Mutational analysis of a minibinder against a Chlamydia Glu/Leu/Phe/Val dehydrogenase family protein

The starting design is a 92-residue minibinder that lays its second and third helices against a largely helical surface of the target, a Glu/Leu/Phe/Val dehydrogenase family protein from Chlamydia. All structures and outcomes here come from a predictive model and have not been tested experimentally.

Target sequence: MKYSLNFKEIKIDDYERVIEVTCSKVRLHAIIAIHQTAVGPALGGVRASLYSSFEDACTDALRLARGMTYKAIISNTGTGGGKSVIILPQDAPSLTEDMLRAFGQAVNALEGTYICAEDLGVSINDISIVAEETPYVCGIADVSGDPSIYTAHGGFLCIKETAKYLWGSSSLRGKKIAIQGIGSVGRRLLQSLFFEGAELYVADVLERAVQDAARLYGATIVPTEEIHALECDIFSPCARGNVIRKDNLADLNCKAIVGVANNQLEDSSAGMMLHERGILYGPDYLVNAGGLLNVAAAIEGRVYAPKEVLLKVEELPIVLSKLYNQSKTTGKDLVALSDSFVEDKLLAYTS

Starting design: DDDFDDLLDFFFDFFDFFDDDDDDDDDDDYVVSRRRQAALAMILQEIKELKDELAEDGDGSSPEARDLIERIEDLMDTLEDWKFLLRYRRRR

Binder A39, M42, I43, W82, L85 and L86 cover a hydrophobic patch formed by target F194, F195, L216 and Y217. Around it, binder E46 forms a salt bridge with target R215, binder D81 with target R187 and R188, and binder R89 with target E196. Each candidate is compared with the parent sequence, the best design up to that point.

The first candidate combines V32->I and D67->E. Binder V32, in a loop, grazes target R173, F195 and G197, while D67 in helix 3 pairs with target R208. For this variant, the predicted strength of binding grows. I32 rests against target R173 and G197, and E67 keeps no lasting contact. The larger loop residue may fit more snugly, but the two effects cannot be separated. Both mutations enter the parent sequence.

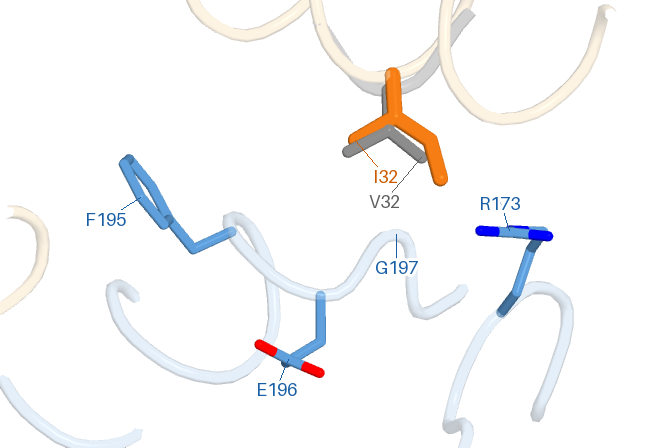
V32->I near target R173, F195 and G197, with the old side chain in gray, the new one in orange and target residues in blue. Dashes in these pictures mark polar contacts in a single prediction; the text goes by what most predictions agree on, which may be fewer bonds.

The next candidate carries R71->H, W82->M and R89->K, all in helix 3. Binder R71 pairs with target D212 while lying near target R208 and R215, W82 contacts target F194, F195 and Y217, and R89 pairs with target E196. On this prediction, the mutations would make binding far weaker. No reliable pose emerges, so the loss cannot be traced to particular contacts or to one mutation. The parent sequence is retained.

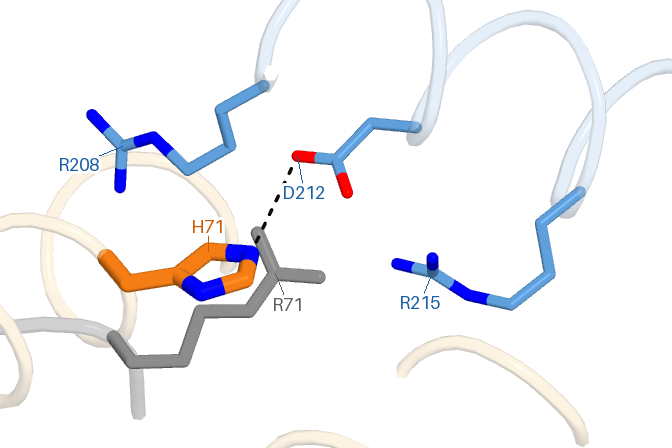
R71->H with target R208, D212 and R215.

Y88->F removes the hydroxyl from a helix 3 tyrosine that lies against target H153 and E314 and hydrogen-bonds to the latter. With Y88->F, predicted binding comes out about equal to that of the parent sequence. The ring now meets target L310, which binder F84 ceases to touch. The hydrogen bond therefore seems to add little, or is offset by the new packing. Y88 stays.

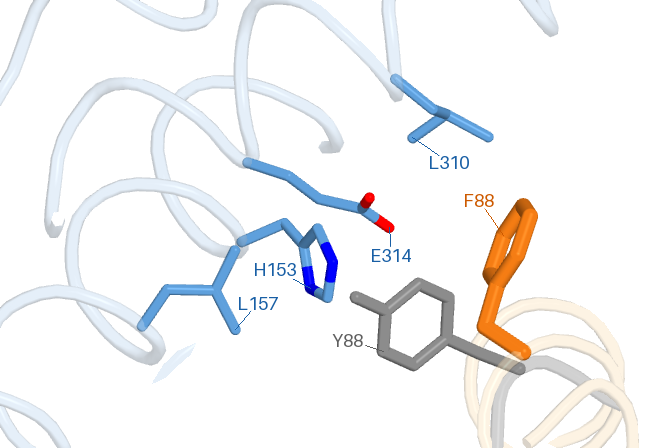
Y88->F with target H153, L157, L310 and E314.

R35->T shortens a helix 2 residue that leans on target F194. Taken alone, this variant is predicted to bind less tightly than the parent sequence. T35 still touches F194, so the contacts offer no clear explanation, although a short, β-branched side chain may cover the ring less well and is less favorable in a helix. The mutation is dropped.

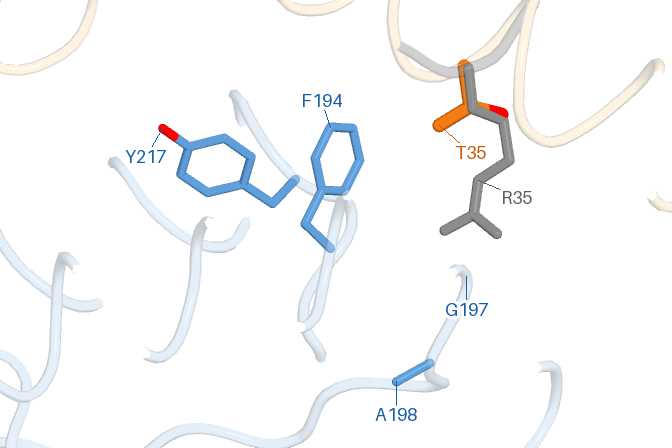
R35->T with target F194, G197, A198 and Y217.

L85->M alters a helix 3 leucine seated against target Q191 and S192. As a variant of the parent sequence, it is a much weaker predicted binder. M85 contacts target H153 instead. Binder W82 loses target F194, and binder R36 loses its hydrogen bond to the backbone of target F195, with new contacts from binder D28 and R35 apparently failing to compensate. Leucine's branched shape probably seats the helix in a way that flexible methionine does not, and L85 is kept.

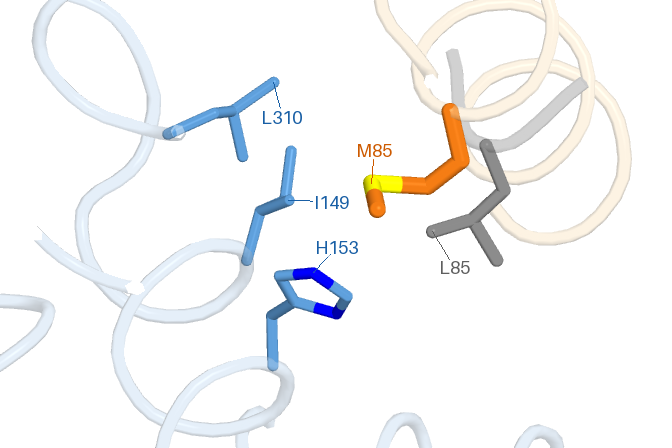
L85->M with target I149, H153 and L310, the old binder superposed on the new pose.

M42->R puts a charge in helix 2, where methionine lies against target R215 and L216. For the M42->R variant, the computed strength of binding shrinks. R42 still touches L216 and hydrogen-bonds to the backbone of both residues, but binder I32 loses target G197 and binder L85 loses target S192. The new bonds may not repay the cost of placing a positive charge beside a leucine and another arginine. The parent sequence is unchanged.

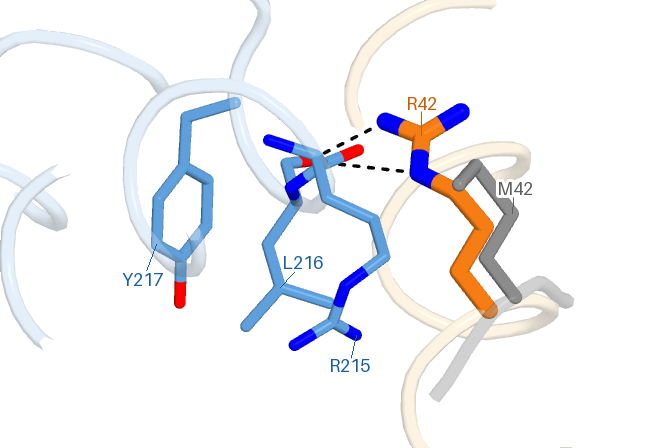
M42->R with target R215, L216 and Y217.

Another candidate joins D28->E, M42->R and W82->M. Binder D28 touches target R173 from a loop, M42 meets target R215 and L216, and W82 spans target F194, F195 and Y217. On this prediction, the combination would make binding weaker. The pose shifts: M82 reaches only F195, R42 contacts L216 and bonds to its backbone, and the loop largely lets go of R173. Binder R35 gains backbone hydrogen bonds to target F194 and A198. Reduced cover of the aromatic patch may contribute, though M42->R is already unfavorable alone. None of the three is adopted.

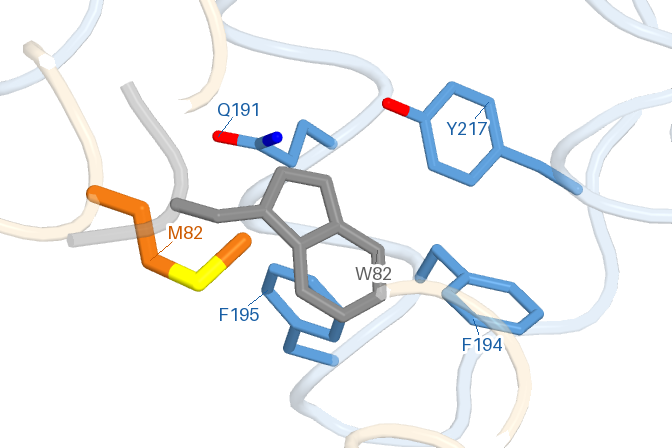
W82->M with target Q191, F194, F195 and Y217.

D74->I and Y88->F are then paired in helix 3. Binder D74 has no persistent target contact, and Y88 meets target H153 and E314. With both mutations, predicted binding comes out weaker than for the parent sequence. I74 touches target R187, and F88 moves to target K307 and L310. The salt bridges from binder D81 to target R187 and from binder R71 to target D212 disappear. Since Y88->F alone is neutral, the likely cause is the isoleucine disturbing this charged region, by itself or in combination. The pair is set aside.

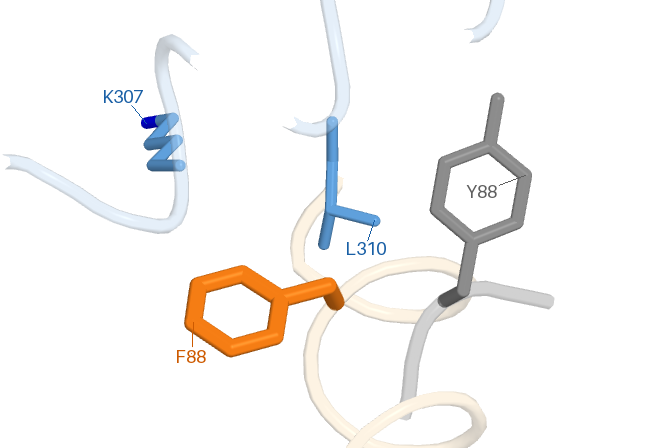
Y88->F with target K307 and L310, the old binder superposed on the new pose.

R71->H next appears singly, replacing the arginine that pairs with target D212 near target R208 and R215. Taken alone, the variant is expected to bind less tightly than the parent sequence. H71 only brushes R208, and the salt bridge is gone. Histidine is shorter and mostly uncharged, which suggests that reaching D212 is worth the nearby repulsion. R71 remains.

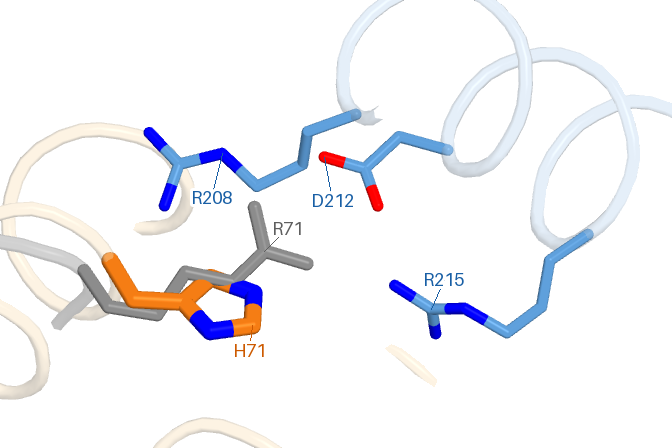
R71->H with target R208, D212 and R215.

F18->V changes a binder loop residue with no regular target contact. As a variant of the parent sequence, it is predicted to be about as effective a binder. V18 also stays clear of the target, consistent with the neutral outcome. Elsewhere, binder D28 gains a salt bridge to target R173, and binder Y88 no longer rests on target E314. The mutation is not carried forward.

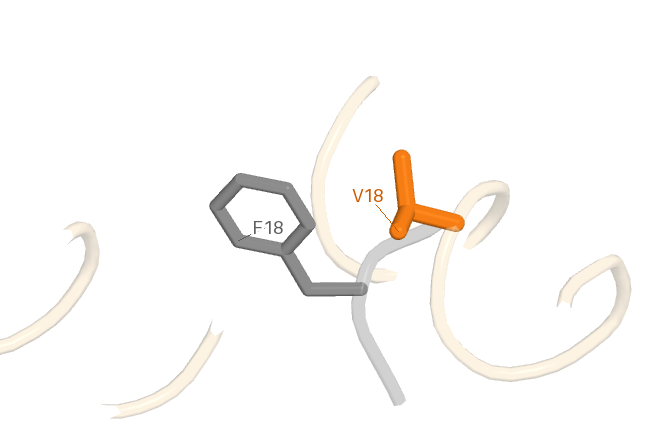
F18->V, the old binder superposed on the new pose, with no target residue near enough to draw.

W82->M by itself replaces the indole that spans target F194, F195 and Y217. For this variant, the predicted strength of binding falls sharply, and the model cannot place the binder with confidence. Methionine presumably lacks the broad, rigid face that these aromatic residues need. This mutation could account for the failure of the earlier candidate with R71->H and R89->K, although the one with D28->E and M42->R suffers less, for reasons that are unclear. W82 is retained.

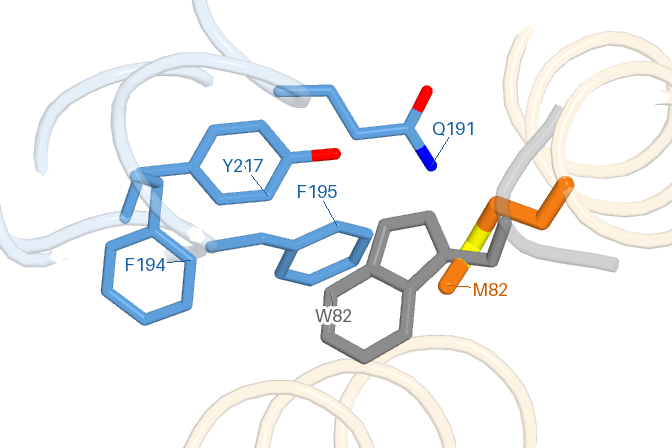
W82->M with target Q191, F194, F195 and Y217.

A further candidate carries R36->Q, L44->V and R91->S. Binder R36 in helix 2 lies against target F195 and hydrogen-bonds to its backbone, whereas L44 and R91 make no consistent target contact. On this prediction, the mutations would make binding stronger. Q36 contacts both target F194 and F195, while V44 and S91 remain off the interface. Binder R35 gains a hydrogen bond to the backbone of target Y217 and binder Y88 one to target H153, although I32 loses its contacts. A neutral glutamine may settle better over the two rings, but no variant isolates it. All three join the parent sequence.

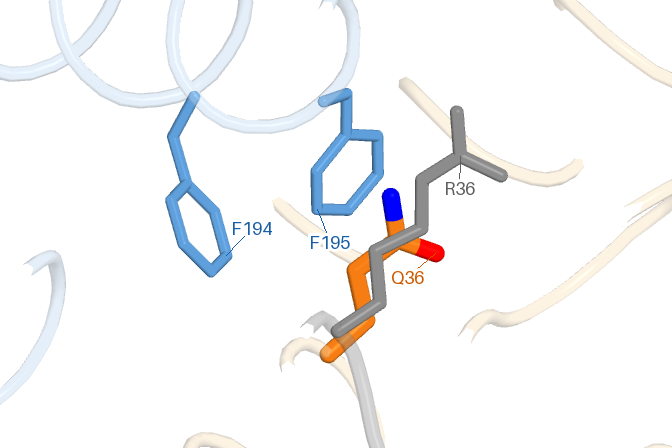
R36->Q with target F194 and F195.

Q36->I and I43->W both lie in helix 2, where Q36 covers target F194 and F195 and I43 touches target L216. With these mutations, predicted binding comes out far weaker than for the parent sequence. I36 keeps only F195, and W43 meets L216 and target Y217. Binder M42 loses L216, and binder R35 trades its backbone bond to Y217 for one to F194. The bulky tryptophan may crowd its neighbors, or isoleucine may fit poorly, and the two cannot be distinguished. Neither is kept.

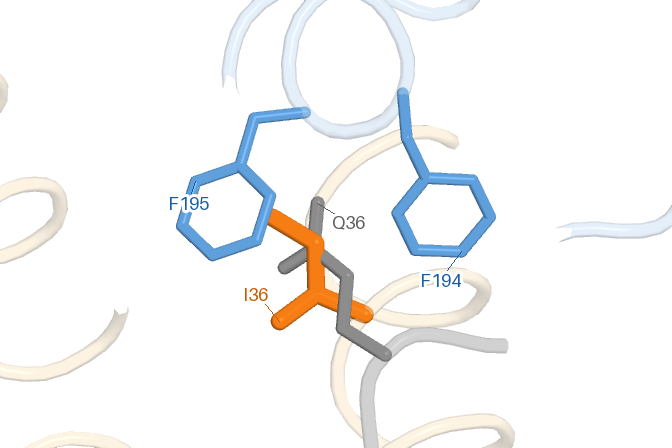
Q36->I with target F194 and F195.

R89->F replaces a helix 3 arginine that touches target F195 and forms a salt bridge with target E196. Taken alone, this variant is predicted to bind more tightly than the parent sequence. F89 lies against target F156, F195 and E196, probably extending the hydrophobic interface by linking the two target rings. That appears to outweigh losing the salt bridge, along with binder Y88's hydrogen bonds and binder R92's pairing with target E314. F89 enters the parent sequence.

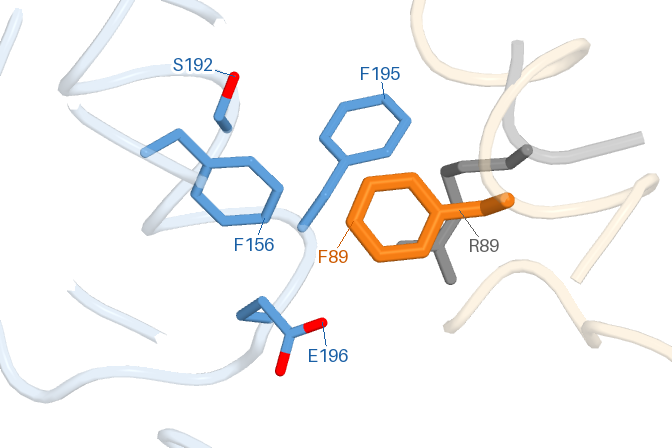
R89->F with target F156, S192, F195 and E196.

Y88->F is revisited in this background, where the tyrosine rests on target H153 and F156. As a variant of the parent sequence, it is a roughly equal predicted binder. F88 keeps H153 but not F156, and binder R92 is no longer close to the like charge of target K160. The hydroxyl again seems dispensable, and the parent sequence stands.

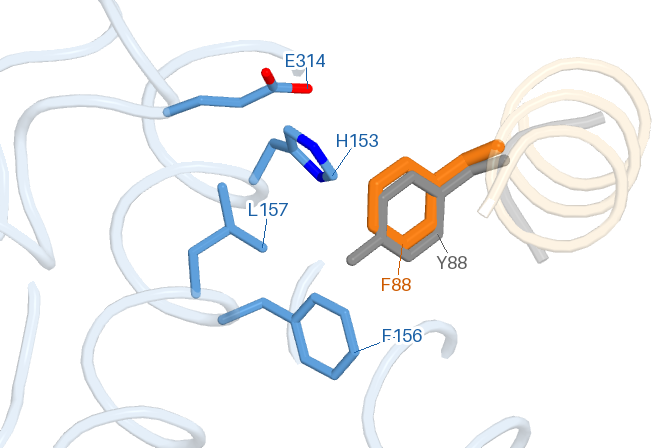
Y88->F with target H153, F156, L157 and E314.

The best design overall carries V32->I, R36->Q, L44->V, D67->E, R89->F and R91->S. Its modelled interface is confident, and it is predicted to bind far better than the starting design.

Final design: DDDFDDLLDFFFDFFDFFDDDDDDDDDDDYVISRRQQAALAMIVQEIKELKDELAEDGDGSSPEARELIERIEDLMDTLEDWKFLLRYFRSR

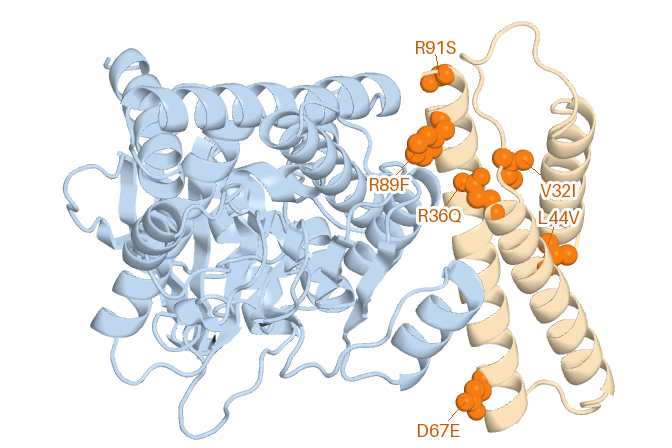
The final complex, with the target in pale blue, the binder in pale orange and the side chains that differ from the start as orange spheres.

The predictions favor a binder that covers target F194 and F195 with well-fitted side chains: tryptophan at binder position 82, leucine at 85, and phenylalanine at 89, which also reaches target F156. Binder R35 and Q36 flank this patch, M42 and I43 cover target L216, and either tyrosine or phenylalanine serves at 88 beside target H153. At the rim, binder R71 is preferred for its salt bridge to target D212. Binder E46 and D81 pair with target R215 and with R187 and R188, respectively, though neither is varied here.

The predictions disfavor methionine at binder 82 or 85, threonine at 35, arginine at 42 and histidine at 71. Added hydrophobicity helps only selectively, as the candidates containing I74, or I36 with W43, suggest. This target appears to reward close nonpolar packing on its aromatic patch, with the salt bridges beside its arginines left intact.